# A nanobody against a carrier domain-containing protein

Target sequence: MKPLNEAEARSLVEEAIAQVVPDADFTLVGPDDKFRDVLELDSLDFLSLVELLSERAGIRIDEEDYPDLTTLSATTRFLVERTGGGRGA

Starting nanobody (VHH): DVQLVESGGGLVQAGGSLRLSCAASGFTGGPADMYWGRQAPGKGREWVSGILADGSRTAYAKSVKGRFTISRDNAKNTLYLQMNNLKPEDTALYYCARLNSDDSGTFYWGQGTQVTVSS

Folding the sequences together gives this model.
């Protein structure tokens, strides 16, 4: 999988969320807000989001990773780190 | 004592069907959102399907959508997964999971039931 830079990772995150919650208004979500609360994702929406992120970034996302996927900034950082493989981050 | 006990796994040929059950006991506070996950040999655990506490919504991983159906019977505290058109890629240990209500963000997982799909 190609490493993602911050802008690419952020775009991937927002596009995945928008697919799960088509009415998402990202102007309402600060980078450190808990986006699941602000955008009202239920537990099923979150699991769908995890699958989309995993598929599109080409990485595995396990339950132990879920605490890192609470804000836009943390999720973006997670994707940058995980796709960089220690070399492209 | 809280417990999730999966059953219904087995060996089946590709194209076949299985129905998994998960009996929940000992939990307080009424129904919770519940899930099926699976772990194939040498891989991490991935979610398969989920259902809200009241059964009003379901969701599926893309790889199983259209083939698997999740359901629940809250009177029996039982979760089900109907798996149709099984593929060798579905071979895994299938776990039932329940979202903990203590804000830990964690799940209570069962011990799992093995599903093996031969080609």
């Amino acid at each position: 999988m190609k490493p993602l830079n911050e802008a690419e990772a952020r775009s991937l995150v927002e596009e995945a969320i928008a697919q799960v919650v088509p009415d998402a208004d990202f102007t309402l979500v600060g980078p450190d807000d808990k986006f699941r609360d602000v955008l009202e994702l239920d537990s099923l929406d979150f699991l769908s989001l995890v699958e989309l992120l995993s598929e599109r970034a080409g990485i595995r996302i396990d339950e132990e990773d879920y605490p890192d996927l609470t804000t836009l900034s943390a999720t973006t950082r997670f994707l940058v780190e995980r796709t960089g493989g220690g070399r492209g981050a | 004592d809280v417990q999730l006990v999966e059953s219904g796994g087995g060996l089946v040929q590709a194209g076949g069907s299985l129905r998994l059950s998960c009996a929940a006991s000992g939990f307080t506070g009424g129904p919770a959102d519940m899930y099926w996950g699976r772990q194939a040999p040498g891989k991490g655990r991935e979610w398969v399907s989920g259902i809200l506490a009241d059964g009003s919504r379901t969701a599926y991983a893309k790889s199983v959508k259209g083939r698997f159906t999740i359901s629940r019977d809250n009177a029996k505290n039982t979760l089900y997964l109907q798996m149709n058109n099984l593929k060798p890629e579905d071979t895994a240990l299938y776990y039932c999971a329940r979202l903990n209500s203590d804000d830990s963000g964690t799940f209570y997982w069962g011990q799992g039931t093995q599903v093996t799909v031969s080609s």

The target is a carrier domain-containing protein, possibly a single domain of it, and the site is largely helical. Target L44, F46, L47 and Y66 offer hydrophobic surface beside the polar S43. Around them lie the acidic D37, D42, D45, E51, E55 and E63 and the basic K34, R36 and R60.

In the starting binder, D33 and Y35 of CDR1 hydrogen-bond to target S43. CDR2 residues L52, R57 and A59 cover target L44, and R57 forms salt bridges with target D42 and D45. In CDR3, F107 rests against target E63 and Y66, while framework residues W47, K62 and W109 extend the interface.

Every structure and outcome described here comes from computational prediction, not measurement. Numbering is sequential along each chain and follows no antibody scheme. Each round modifies the best design so far, called the parent.

## Round 1: Y35N, R57N, F107R

Together, Y35N, R57N and F107R are expected to hurt badly. The variant cannot be placed reliably, so only the old contacts offer clues. A short, neutral asparagine cannot reproduce the salt bridges from R57 to target D42 and D45, and two aromatic rings leave the interface as well.

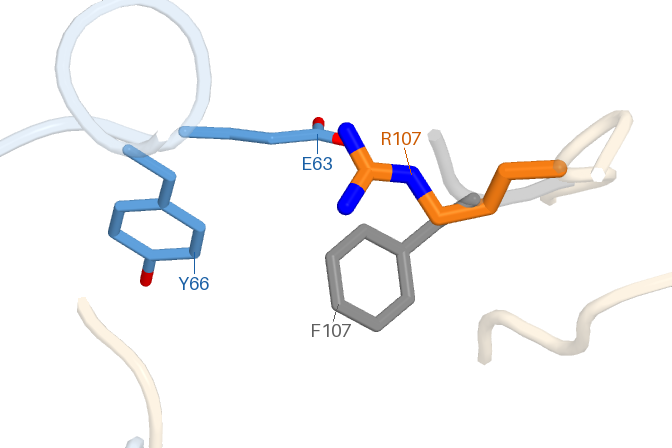
F107R overlaid on the parent's pose near target E63 and Y66, with the old side chain gray, the new one orange and target residues blue. Here and below, any dashes link polar atoms that lie close in one sampled model; the text goes by what most predictions agree on, which may be fewer bonds.

## Round 2: G50P, A59T, T106Q

Predicted affinity falls with G50P, A59T and T106Q, and no dependable pose emerges. Binder positions 50 and 59 both adjoin target L44, whereas T106 only grazes target E63. Proline may distort the CDR2 backbone, though its effect is not isolated.

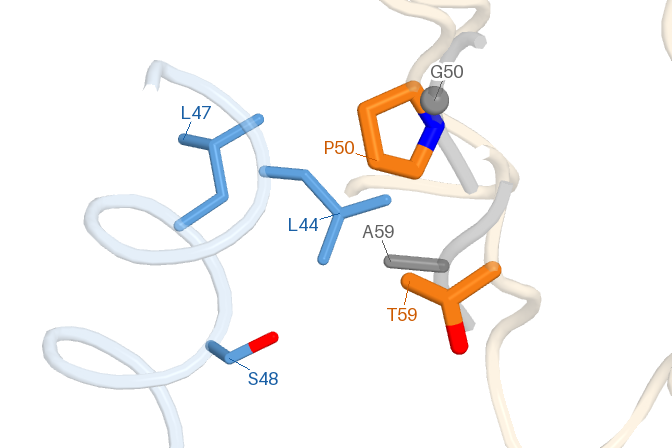
A59T and G50P beside target L44, L47 and S48.

## Round 3: D33R, Y35F, G50F

The variant with D33R, Y35F and G50F is predicted to bind far worse, and its placement is uncertain. It gives up both the carboxylate and the hydroxyl that hydrogen-bond to target S43. A ring at binder position 50 may also crowd target L44.

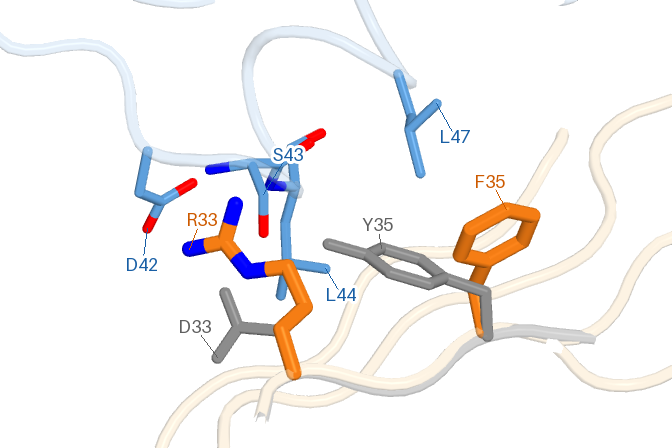
D33R and Y35F on the parent's pose, with target D42, S43, L44 and L47.

## Round 4: Y35F, R57Y, A59T

Combining Y35F, R57Y and A59T gives a design far inferior by the score. Without a trustworthy pose, lost polar contacts are a plausible cause. Phenylalanine lacks the hydroxyl that meets target S43, and tyrosine offers no positive charge to target D42 and D45.

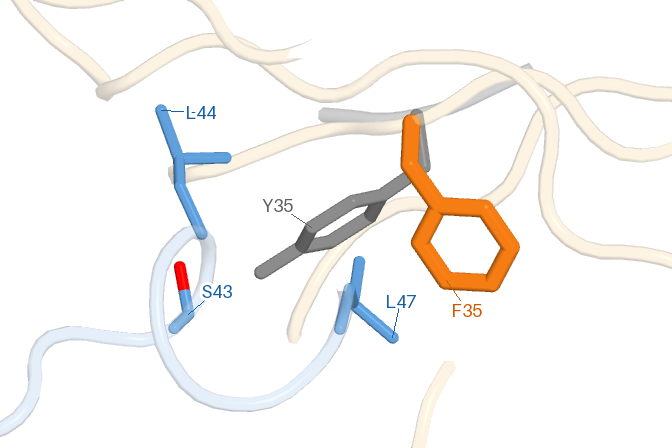
Y35F on the parent's pose, with target S43, L44 and L47.

## Round 5: D33Y, I51L, L52I

With D33Y, I51L and L52I, predicted affinity falls sharply and the pose is unresolved. The two CDR2 substitutions near target L44 are conservative. Suspicion therefore rests more on the bulky tyrosine replacing a small hydrogen-bond partner of target S43.

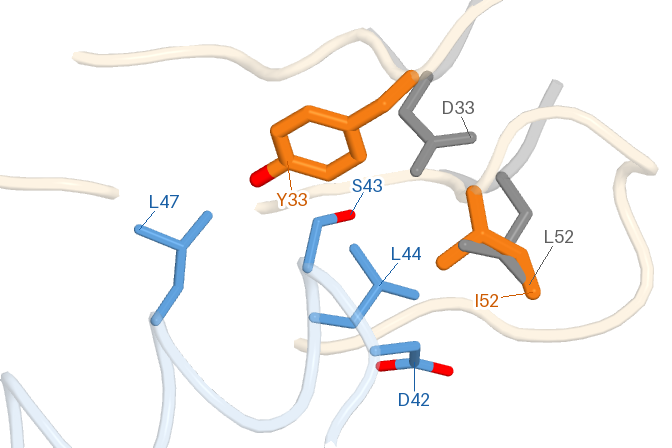
L52I and D33Y on the parent's pose, near target D42, S43, L44 and L47.

## Round 6: Y35H, L52I, T58I, F107D

Y35H, L52I, T58I and F107D leave predicted affinity about level, so the parent stays. H35 preserves the hydrogen bond to target S43, I52 still covers target L44, and I58 remains peripheral. D107 loses the contacts with target E63 and Y66, but new framework contacts with target R60 and E63 may compensate.

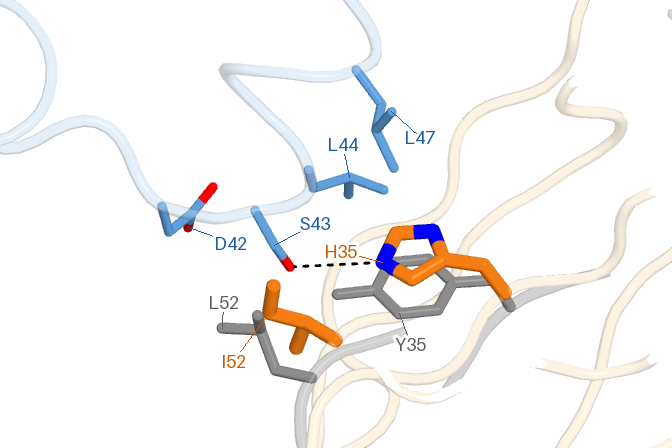
Y35H and L52I beside target D42, S43, L44 and L47.

## Round 7: D33H, Y35W, G50Y, I51M

The set D33H, Y35W, G50Y and I51M is expected to hurt greatly, and yields no credible pose. Both CDR1 partners of target S43 change, and several larger rings must fit near target S43 and L44. Overcrowding is a reasonable inference.

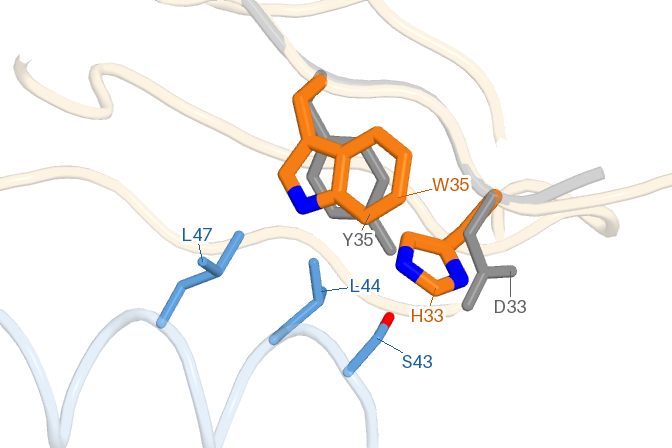
Y35W and D33H on the parent's pose, with target S43, L44 and L47.

## Round 8: L99F, S101G, G105V

Predicted affinity rises with L99F, S101G and G105V, and this variant becomes the parent. None of these CDR3 positions previously holds a steady contact. Now F99 lies against target S43 and V105 against target F46, Y66 and T70, while G101 stays free. Added nonpolar burial probably contributes. The framework also shifts: binder K43 meets target R60, and binder R45 engages target E63 as W109 lets go.

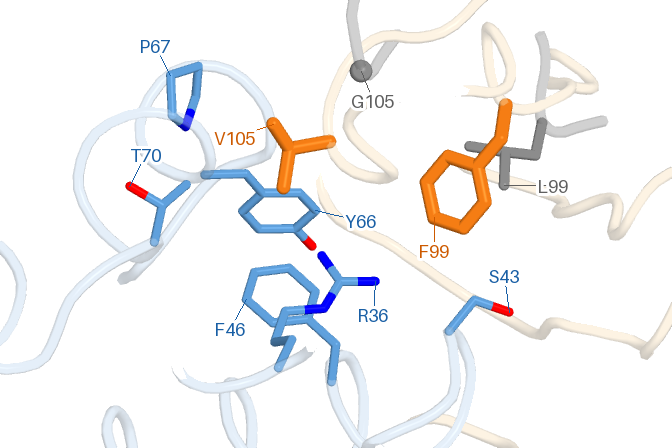
G105V and L99F among target R36, S43, F46, Y66, P67 and T70.

## Round 9: A59G, V105E, F107R

A59G, V105E and F107R make little difference by the score and are not kept. Packing loosens at all three sites: G59 only brushes target L44, E105 target T70, and R107 target E63 and Y66. The contacts do not explain why this costs so little.

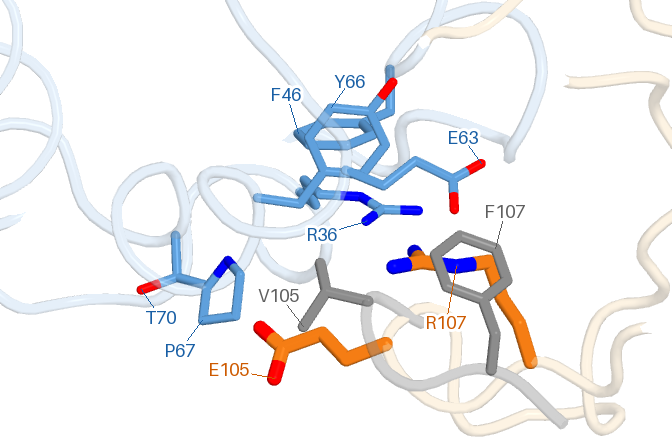
V105E and F107R near target F46, E63, Y66 and T70.

## Round 10: A59F, F99H, S104G

The design carrying A59F, F99H and S104G is predicted to bind worse. F59 reaches target L47 as well as L44, but the more polar H99 nearly leaves target S43, and G104 loses a backbone hydrogen bond to target R36. These losses, with those of framework contacts at target R60, may outweigh the added packing.

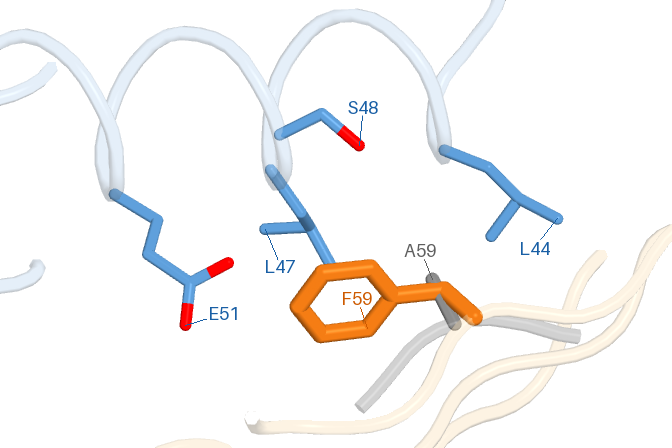
A59F beside target L44, L47, S48 and E51.

## Round 11: G30S, G50I, S104N

G30S, G50I and S104N are expected to help, and all are carried forward. Where glycine scarcely reaches target L44, I50 fits against target S43, L44 and L47, plausibly filling a gap over the leucines. N104 trades a backbone hydrogen bond to target R36 for packing against it, and binder W47 gains a hydrogen bond to target E51. S30, in CDR1, makes no lasting contact.

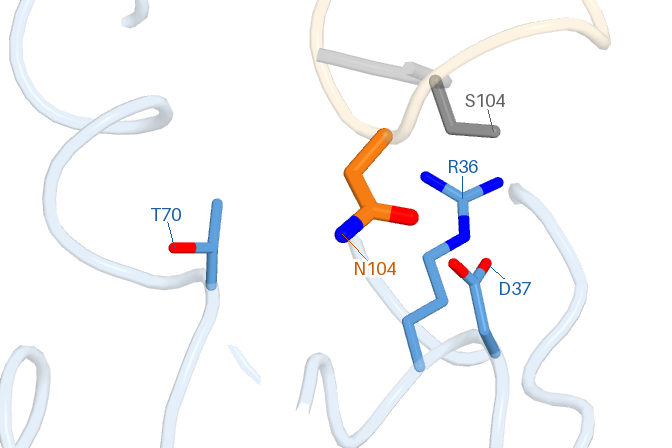
S104N near target R36, D37 and T70.

## Round 12: I50G, L52I, T106E

With I50G, L52I and T106E, the design is inferior by the score. Glycine surrenders the packing against target S43, L44 and L47, and binder W47 loses its hydrogen bond to target E51. Since I52 still meets target L44 and E106 is unengaged, the reversion is the likeliest cause.

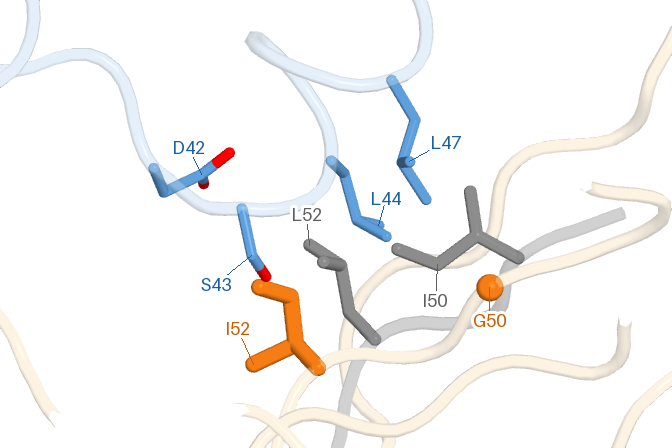
I50G and L52I beside target D42, S43, L44 and L47.

## Round 13: I50G, L52I, F107T

Predicted affinity falls with I50G, L52I and F107T. The space over the target leucines empties again, and the smaller T107 keeps target Y66 but loses target E63. An extra contact between I52 and target D42 apparently cannot make up the difference.

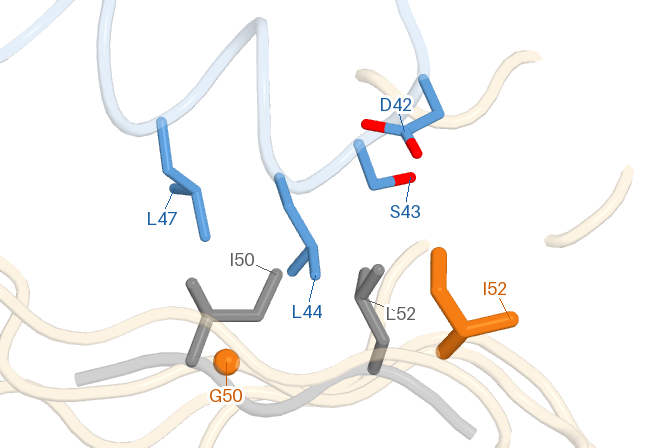
I50G and L52I with target D42, S43, L44 and L47.

## Round 14: L52I, A53G, N100V, D102R

The combination L52I, A53G, N100V and D102R is superior by the score and becomes the parent. R102 replaces an unengaged CDR3 aspartate and forms a salt bridge with target D37. I52 maintains contact with target L44, while G53 and V100 have no steady partner. Charge complementarity is the most evident explanation, although it is not tested alone. The gain comes despite binder D33 losing its hydrogen bond to target S43 and F107 leaving target Y66.

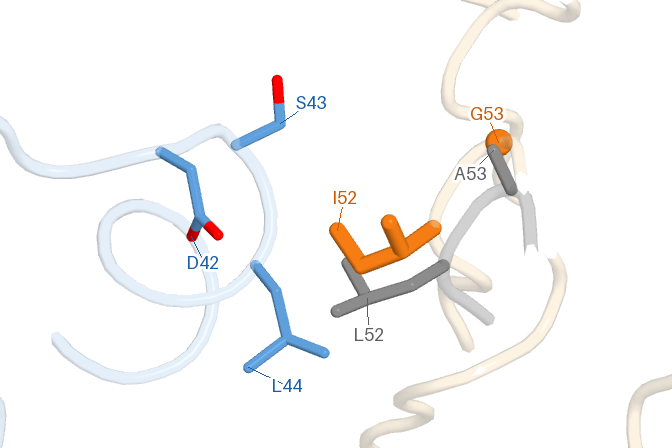
L52I and A53G near target D42, S43 and L44.

## Round 15: I52L, R102H, N104P

I52L, R102H and N104P are expected to hurt. In the parent, N104 hydrogen-bonds to target R36 and to the backbone of target Y66 and L69, and nestles against target F46 and Y66. Proline, with no hydrogen-bond donor, retains none of this. H102 reduces the salt bridge with target D37 to a hydrogen bond, while L52 still covers target L44.

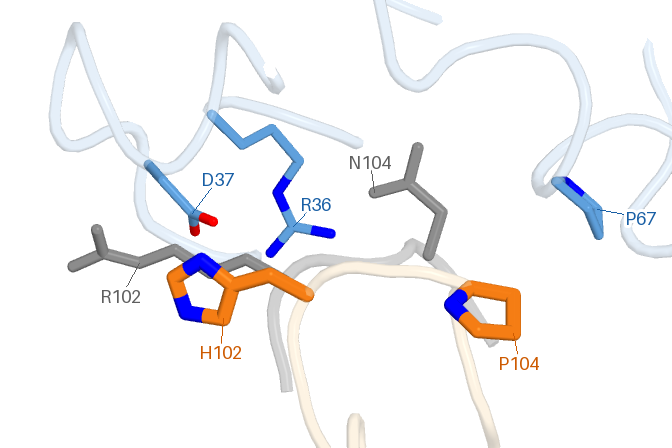
N104P and R102H near target R36, D37 and P67, with the parent overlaid on the new pose.

## Round 16: I50V, R57F, N104S

After I50V, R57F and N104S, predicted affinity falls steeply and no reliable pose remains. Phenylalanine cannot pair with target D42 and D45, echoing the earlier neutral replacements of R57. The shorter V50 and S104 may also reach their partners less well.

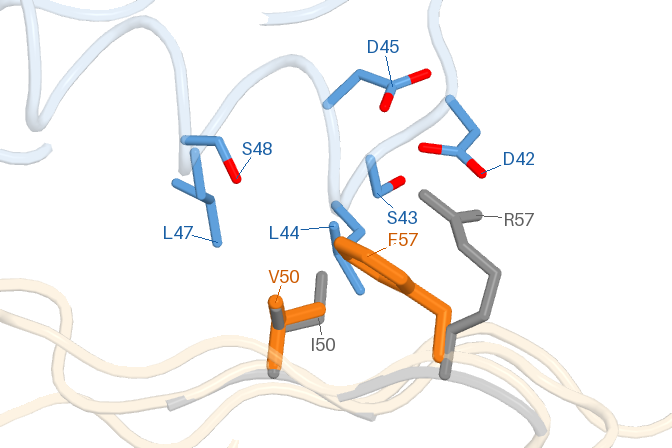
R57F and I50V on the parent's pose, with target D42, S43, L44, D45 and L47.

## Round 17: G101S, R102D, N104G, T106G

The variant with G101S, R102D, N104G and T106G is predicted to bind worse. D102 makes a backbone hydrogen bond to target R36 but forfeits the salt bridge to target D37. G104 loses the asparagine's network, G106 leaves target E63, and S101 holds no contact. Two added glycines may also loosen CDR3.

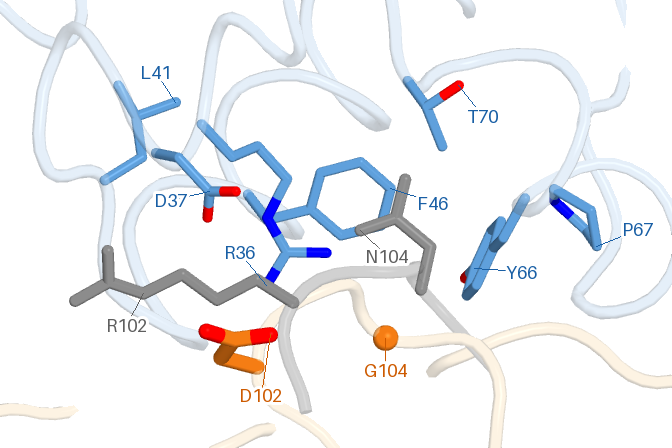
N104G and R102D among target R36, D37, F46, Y66 and T70.

## Round 18: D33L, I50E, I52N

D33L, I50E and I52N produce a design far inferior by the score, with no settled pose. Polar groups replace the isoleucines covering target L44, and burying a glutamate near an already acidic rim is probably costly. Binder D33 only skims target S43 in the parent, so its role is unclear.

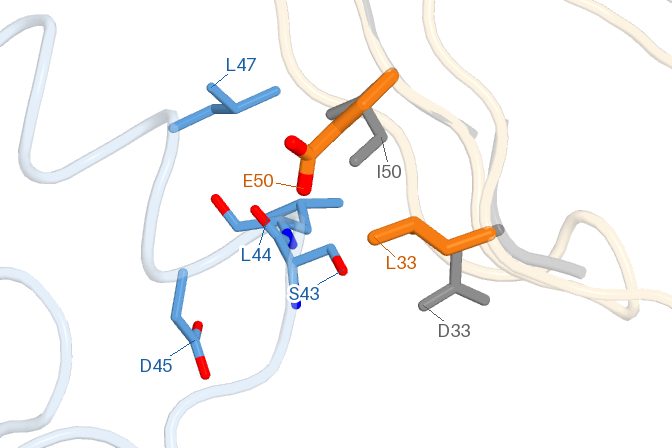
I50E and D33L on the parent's pose, with target S43, L44, D45 and L47.

## Round 19: I50G, R102N, T106E

Together, I50G, R102N and T106E are expected to hurt severely. G50 uncovers the target leucines, N102 loses target D37, and E106 leaves target E63, perhaps through charge repulsion. Binder N104 also releases target R36 and F46, so the damage appears to span CDR2 and CDR3.

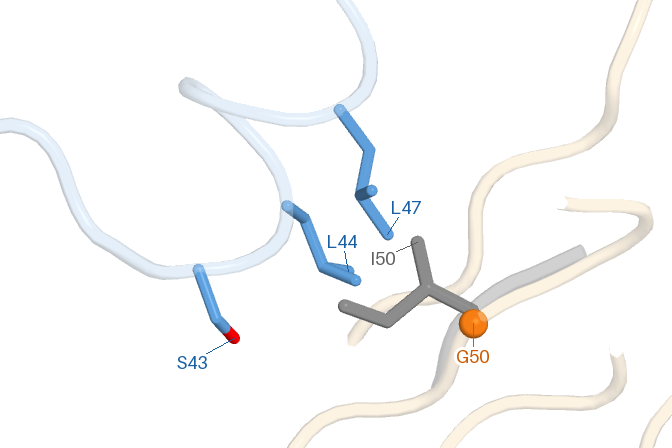
I50G beside target S43, L44 and L47.

## The resulting design

The best design is that of round 14: DVQLVESGGGLVQAGGSLRLSCAASGFTGSPADMYWGRQAPGKGREWVSIIIGDGSRTAYAKSVKGRFTISRDNAKNTLYLQMNNLKPEDTALYYCARFVGRDNVTFYWGQGTQVTVSS

It carries G30S, G50I, L52I, A53G, L99F, N100V, S101G, D102R, S104N and G105V. It is predicted to bind far better than the starting nanobody, with moderate confidence in the modelled interface.

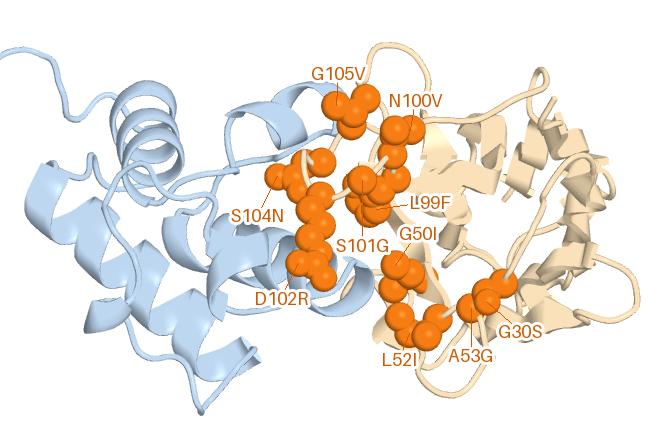
The whole final complex, with the target pale blue, the binder pale orange and side chains that differ from the start as orange spheres.

## What this target wants from a binder

Because substitutions always come in groups, preferences at single positions are inferences. At the centre, the predictions favor nonpolar cover: isoleucine at binder position 50 over target L44 and L47, leucine or isoleucine at 52, and phenylalanine at 99 against target S43, F46, L47 and Y66. Binder position 35 suits a modest ring that can hydrogen-bond, tyrosine or possibly histidine.

At the rim, they favor complementary charges and hydrogen bonds. Binder R57 pairs with target D42 and D45, R102 with target D37, and D103 with target K34, while N104 links target R36 to nearby target backbone. The framework contributes too, with E46 at target R60, W47 at target L47 and E51, K62 at target E55, and R45 and Y95 at target E63.

The predictions disfavor neutral replacements for R57 and removal of the R102 or N104 side chains. At binder position 50, glycine leaves a gap, while proline, aromatic rings, glutamate and even valine appear only in poorer variants. Every replacement of binder D33 also accompanies a large predicted loss, so it is best retained even though its final contact is slight.